An aspartate set beside a patch of leucine and isoleucine side chains was the most distinctive residue of the site on the target, a helix-turn-helix transcriptional regulator from Eubacteriales. The binder was a 74-residue minibinder. All structures and binding outcomes here were computed, and none was measured.

Target sequence: MAMSYNDKIIKECIKQNIKKYRVTNELTQSQVCEAIGTSRTTYTKWECGDSMPNIVQLAKLGMIYGVKTDAFLDGMDQFSVAYGYNELYGEKYLSDLSDDERYIVMKYRMLNKSDKKKLKDFIESNISNRE

Starting binder: GITQKQANARIEQAGDLAREIIYALLDKRKAVTFNGSLSEEEKARQIKELVRQRKRALQIFDETKAALLAEAAQ

Backbone model:
């Protein structure tokens, strides 16, 4: 599908922040590419805004600069003003979850198959006992 | 015990979920921004909360990554 409003905002924000941290730390693009194990072509596309790193690649960049992964999304509000909108809605399923619910989902995926089953059984058992 | 390969695969899965959460929060921010029933002060308050939720989600990802790498090193 065509690039969405969210893609445009996230990509522009990441593009600006990864360049900012690299220049601030006085590193060349080649030095960063070598440190995180990506091709120069791939990294150049990130800084041009033609593509963007995934979350794990952002975490690798964060380790180089000593910053949290979220640092690359700082200032995202500025970019929503810079882009026109073609869509005024989108999928909202995960946005309706609380912090605790998201925490549970993210940690649940760490569990092995056996522990996932134990947790599911505990939940089902305790829902039945609320009466 | 997990292997390094198992840890990396699970870290990638956590990153994919974090990305989905970030996109969902941006959709909610779009809905808040264009909600004509909200004052600008209320929009700002709700957007600030969405930013907090994004930071929390990525904090959980960072902690999850660290835990998986530590387990694989044992």
């Amino acid at each position: 599908m065509a690039m969405s409003y969210n893609d445009k905002i996230i990509k522009e924000c990441i593009k600006q922040n990864i360049k900012k941290y690299r220049v601030t730390n006085e590193l060349t693009q080649s030095q960063v590419c070598e440190a995180i194990g990506t091709s120069r072509t791939t990294y150049t596309k990130w800084e041009c805004g033609d593509s963007m790193p995934n979350i794990v690649q952002l975490a690798k960049l964060g380790m180089i600069y000593g910053v949290k992964t979220d640092a690359f999304l700082d200032g995202m509000d500025q970019f929503s003003v810079a882009y026109g909108y073609n869509e005024l809605y989108g999928e909202k399923y995960l946005s309706d979850l609380s912090d605790d619910e998201r925490y549970i989902v993210m940690k649940y995926r760490m569990l092995n198959k056996s522990d996932k089953k134990k947790l599911k059984d505990f939940i089902e058992s305790n829902i039945s006992n609320r009466e | 015990g997990i292997t390094q390969k198992q840890a990396n695969a699970r870290i990638e899965q956590a990153g994919d979920l974090a990305r989905e959460i970030i996109y969902a929060l941006l959709d909610k921010r779009k809905a808040v921004t264009f909600n004509g029933s909200l004052s600008e002060e209320e929009k700002a308050r709700q957007i600030k909360e969405l930013v907090r939720q994004r930071k929390r989600a990525l904090q959980i990802f960072d902690e999850t990554k660290a835990a998986l790498l530590a387990e694989a090193a044992q």

That aspartate was the target's D70. Each candidate carried changes to the binder and was compared with the reference, the best design up to that point.

The first candidate was T33V+R54M: probably a far better binder. In the binder's second helix, R54 had formed a salt bridge with the target's D70 and lain against L73 and M76. Methionine gave up the bridge and rested on M76, while V33, in the first helix, grazed the target's Y5. The binder's I47 and V51 also gained contacts with the target's D77 and M76. A nonpolar side chain may have suited this patch, though neither change was tested alone. This candidate became the reference.

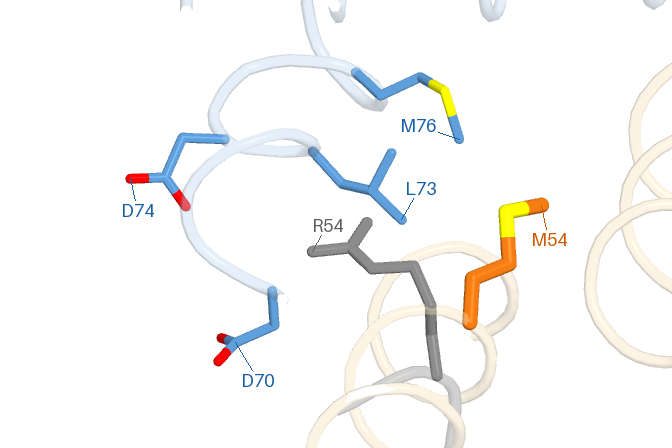
R54M near the target's D70, L73, D74 and M76, with the old side chain gray, the new one orange and target residues blue. Dashes in these pictures mark polar contacts in a single prediction; the text goes by what most predictions agree on, which may be fewer bonds.

One would expect E12R+D62E to bind far more weakly than the reference. Position 12, in the first helix, went from resting on the target's V56 to brushing it and N54. In the second helix, E62 kept aspartate's hydrogen bonds to the target's T69, including its backbone. These small differences did not explain the drop.

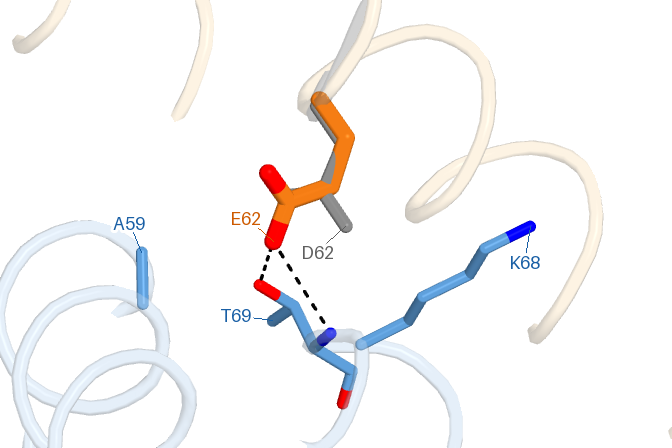
D62E near the target's A59, K68 and T69, with the old binder laid onto the new pose.

With R29Q+K30Q, predicted engagement of the target intensified. Q29 kept arginine's hydrogen bond to the target's S80 but lost the one to the M76 backbone. Q30 stayed against the target's Y5 and added a hydrogen bond to N6. The pose shifted, bringing the binder's Y23 onto the target's M52. Neutral amides may have suited these uncharged partners, and both changes were carried forward.

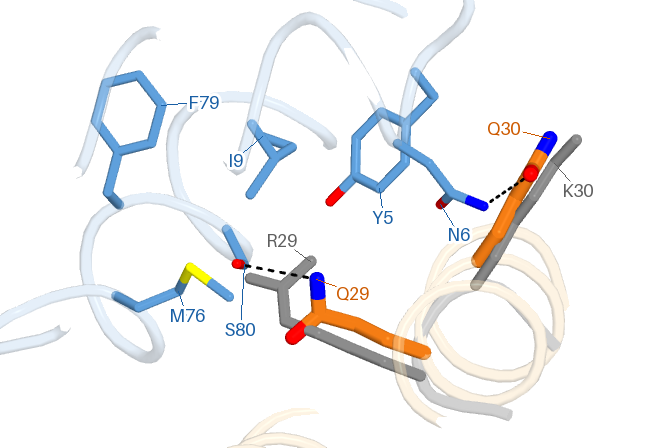
R29Q+K30Q near the target's Y5, N6, M76 and S80.

Per the model, E12I+F61M probably impaired recognition severely. The binder's F61 had covered the target's I55 and V56. Methionine reached I55 and T69 instead, and I12 only skimmed V56. Both changes thus loosened the cover over that valine, a plausible cost.

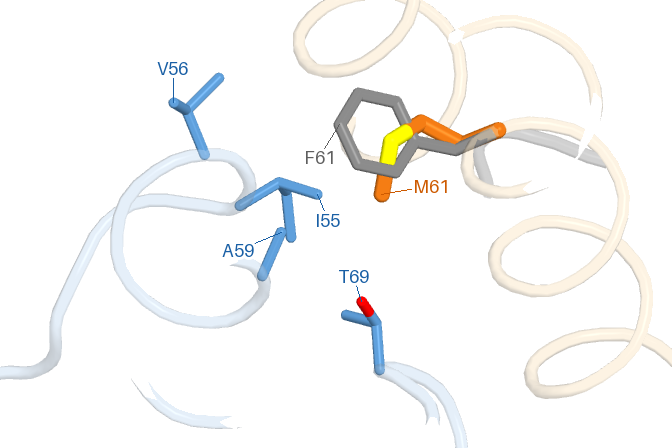
F61M near the target's I55, V56, A59 and T69.

R19M+L58V, applied to the reference, yielded a looser binder in the prediction. The binder's L58 had nestled among the target's I55, T69, D70 and L73, and the shorter valine no longer reached L73. M19, in the first helix, met I55 more fully than arginine had, apparently without compensating.

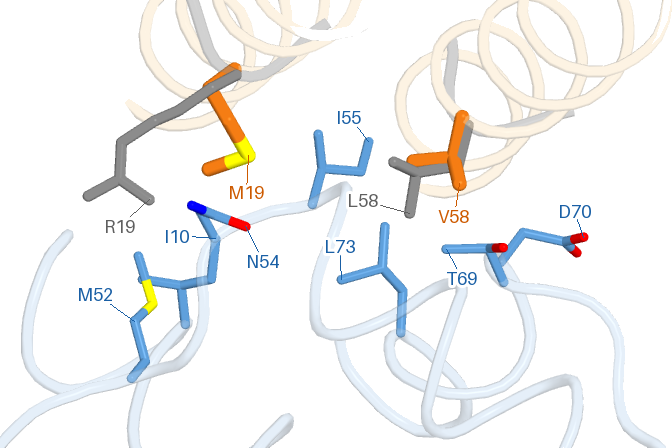
L58V and R19M near the target's M52, I55, T69, D70 and L73.

Relative to the reference, L26E+M54I made a far poorer predicted binder. The binder's L26 had sat against the target's N6 and I10, while M54 lightly touched L73 and M76. No reliable pose emerged, so the new contacts were unknown. Burying a carboxylate beside I10 could have been costly.

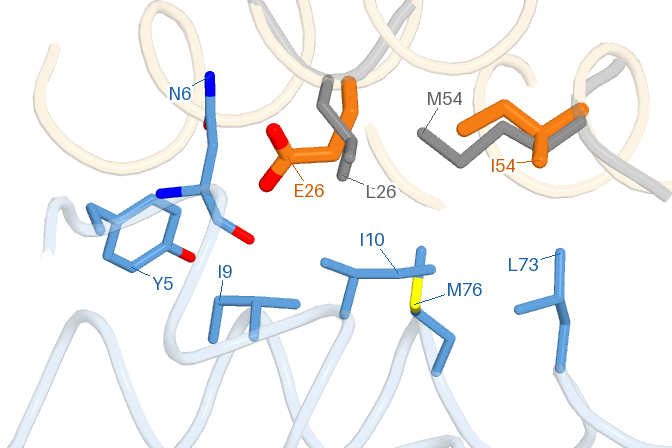
L26E+M54I near the target's N6, I10, L73 and M76, with the variant laid onto the earlier design's pose.

Next came L26Q+D27H: probably a far worse binder. Q26 kept leucine's neighbours and added the target's I9. H27 retained aspartate's hydrogen bond to the target's N6 and reached L88. The pose shifted, making contacts with the target's V105 and M110 but pulling the binder's F34 off Y5 and L88, and its K55 off L73. A polar amide may have been a poor match for the two isoleucines.

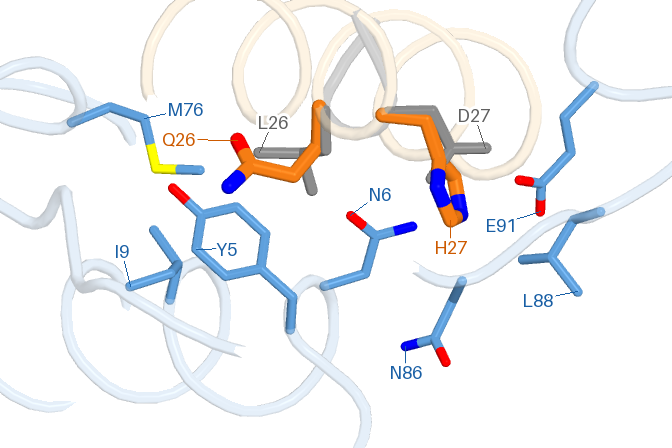
L26Q+D27H near the target's N6, I9 and L88, with the old binder laid onto the new pose.

A44K+L58I would be expected to bind far more weakly. K44, in the second helix, leaned on the target's V81, which alanine had only grazed. I58 lost contact with the target's I55, and the binder's K55 lost its salt bridge to D70. Isoleucine branches closer to the backbone than leucine, which may have spoiled the fit.

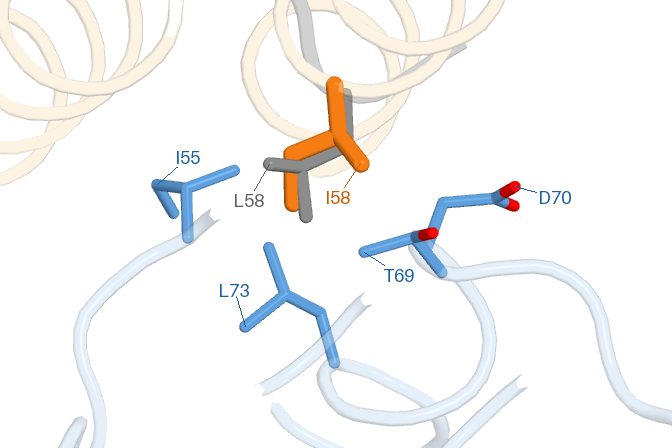
L58I near the target's I55, T69, D70 and L73.

For D27H+L58Y, modelled engagement waned sharply. The changes replaced a hydrogen-bond partner of the target's N6 and the leucine between I55 and L73, and the complex could not be placed with confidence. Tyrosine may have been too bulky, but D27H had also appeared in an earlier unfavorable pair.

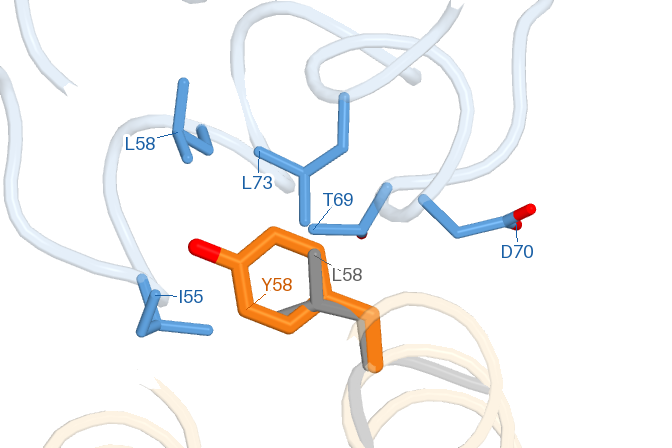
The binder's L58Y near the target's I55, L58, T69, D70 and L73, with the variant laid onto the earlier design's pose.

According to the model, E12T+A44R probably left recognition intact, and the reference stood. T12 had less contact with the target's V56 than glutamate, and R44 had more with V81 than alanine. Unless the effects cancelled, both positions had some latitude, hinting that changes at 58, 61 and 62 had mattered more in the earlier pairs.

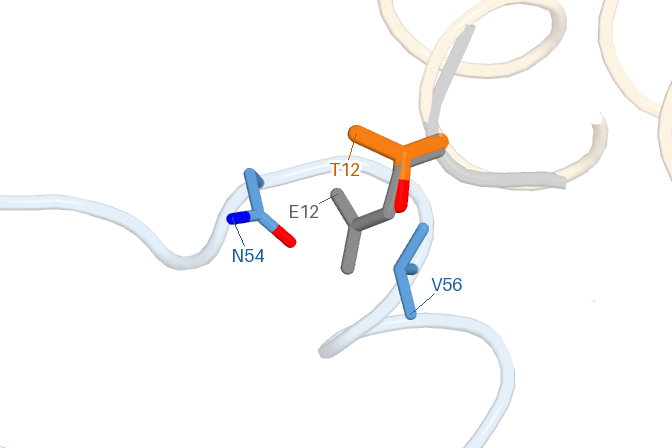
E12T near the target's N54 and V56.

R19S+L58I yielded a binder predicted to be looser. Serine, like arginine, made only glancing contact with the target's I55. I58 again lost I55, and the salt bridge from the binder's K55 to D70 again disappeared. The same pattern with a different partner change cast suspicion on L58I.

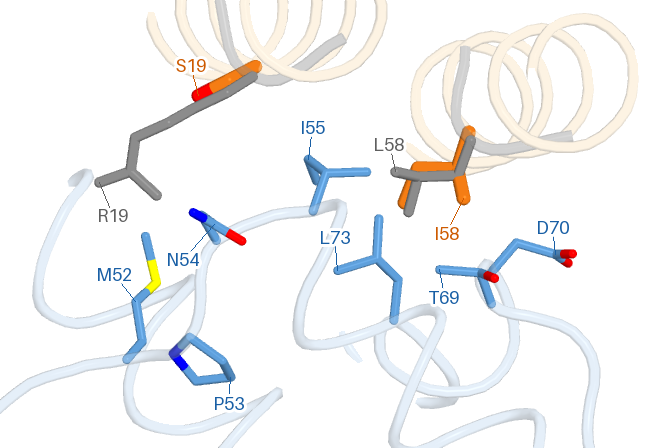
L58I and R19S near the target's M52, I55, T69, D70 and L73.

Against the reference, F34K+E40D made a better binder in the model. F34, in the first helix, had lain on the target's Y5, E87 and L88, whereas lysine held no lasting contact. D40, in the second helix, brushed the target's Y85, where glutamate had made no steady contact. The contacts did not account for the gain. This candidate became the reference.

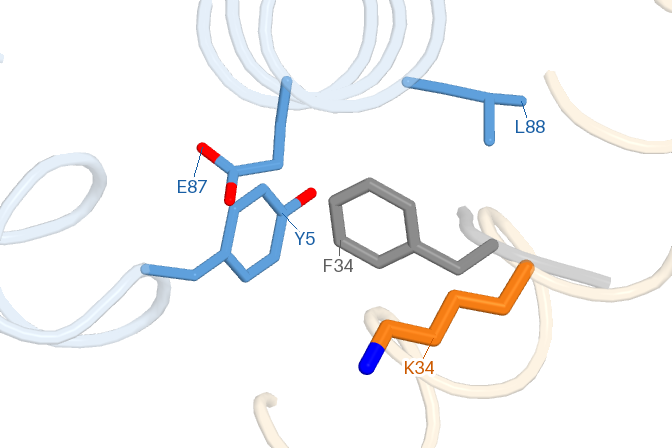
F34K near the target's Y5, E87 and L88.

The following candidate was F61Y+K65F: probably a worse binder. Y61 kept the target's I55 but lost V56, as did the binder's E12. F65 did not keep even lysine's faint contacts with the target's A59 and M63. As with methionine at 61, uncovering V56 was a possible cause.

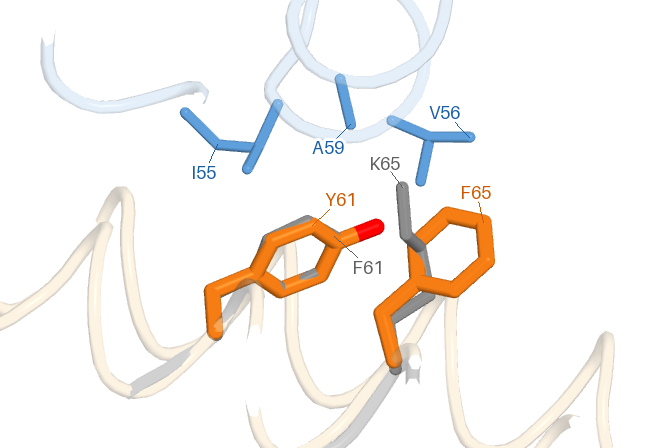
F61Y+K65F near the target's I55, V56 and A59, with the old binder laid onto the new pose.

One would expect Q30R+Q59N to bind about as tightly as the reference, which was retained. R30 stayed on the target's Y5 and added a salt bridge to E87. The shorter N59 lost glutamine's hydrogen bond to the target's D70. The binder's K55 lost its bridge to D70 too, while its D62 no longer sat close to that like charge. Gains and losses may have balanced.

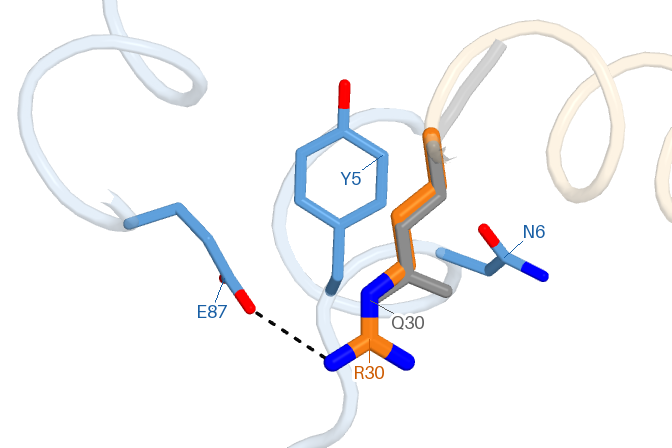
Q30R near the target's Y5, N6 and E87.

With L26M+D62S, predicted engagement fell steeply. M26 added the target's I9 and M76 to leucine's contacts with N6 and I10. S62 escaped the nearby negative charge of D70 but lost both hydrogen bonds to the target's T69. Those bonds may have outweighed the repulsion, or methionine may have fitted poorly despite its reach.

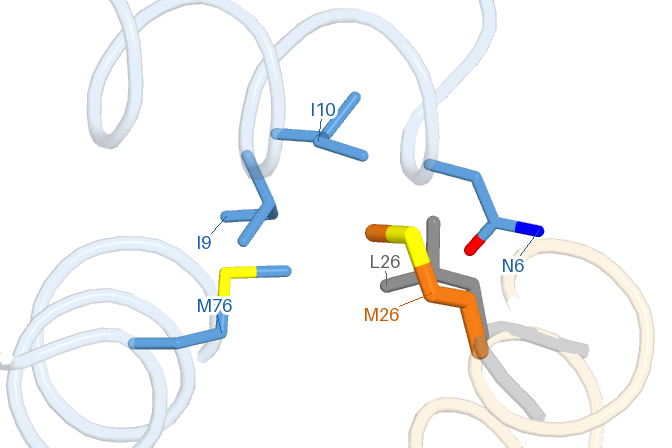
L26M near the target's N6, I9, I10 and M76.

In the model, L26V+F61V probably impaired recognition heavily. V26 still met the target's N6 and I10, but V61 held only I55, and the binder's K55 lost its bridge to D70. Like the other replacements for F61, valine gave up contact with V56, and two smaller side chains may have left the interface underfilled.

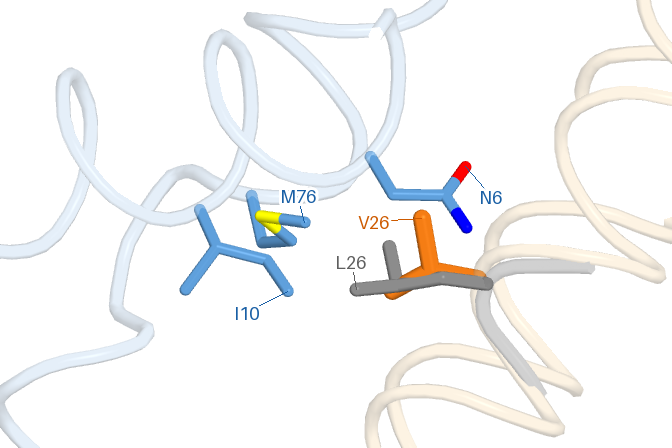
L26V near the target's N6, I10 and M76.

Y23Q+Q29E yielded a predicted equivalent of the reference and was not carried forward. Q23 lost tyrosine's contacts with the target's N6 and M52 and its hydrogen bond to D7, while E29 kept the bond to S80. The binder's D27 let go of N6, but its L26 backbone and Q30 engaged that residue, perhaps compensating.

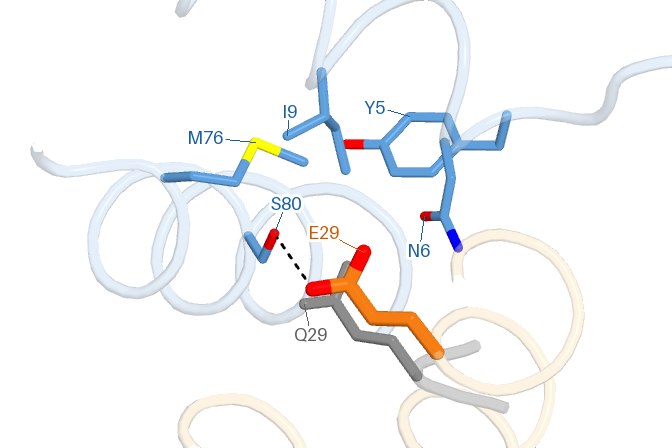
Q29E near the target's N6, M76 and S80.

The best design overall carried R29Q+K30Q+T33V+F34K+E40D+R54M. It was predicted to bind far better than the start, with a confidently modelled interface.

Final binder: GITQKQANARIEQAGDLAREIIYALLDKQQAVVKNGSLSDEEKARQIKELVRQMKRALQIFDETKAALLAEAAQ

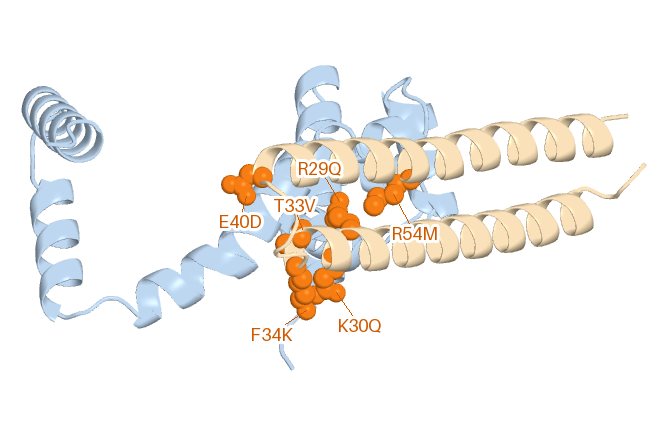
The final complex, with the target pale blue, the binder pale orange and side chains that differ from the start as orange spheres.

Because changes came in pairs, preferences at single positions remained inferences. The predictions favored three well-fitted hydrophobic residues on the binder: L26 against the target's N6 and I10, L58 between its I55 and L73, and F61 over its I55 and V56. They also favored D62, hydrogen-bonded to the target's T69. Every candidate that replaced one of these four fared worse, even with a chemically similar residue.

Around that core, the predictions favored methionine over arginine at binder position 54, near the target's M76, together with valine at 33. They favored a hydrogen-bonding side chain at 29 for the target's S80, and glutamine at 30 beside Y5, though arginine was tolerated there. The binder's K55 and Q59 served the target's D70, but those bonds, like the aromatic rings at binder positions 23 and 34, could be lost without a net predicted penalty. The changes to avoid were those that altered the shape or polarity of the two leucines, disturbed D62, or took F61 off the target's V56.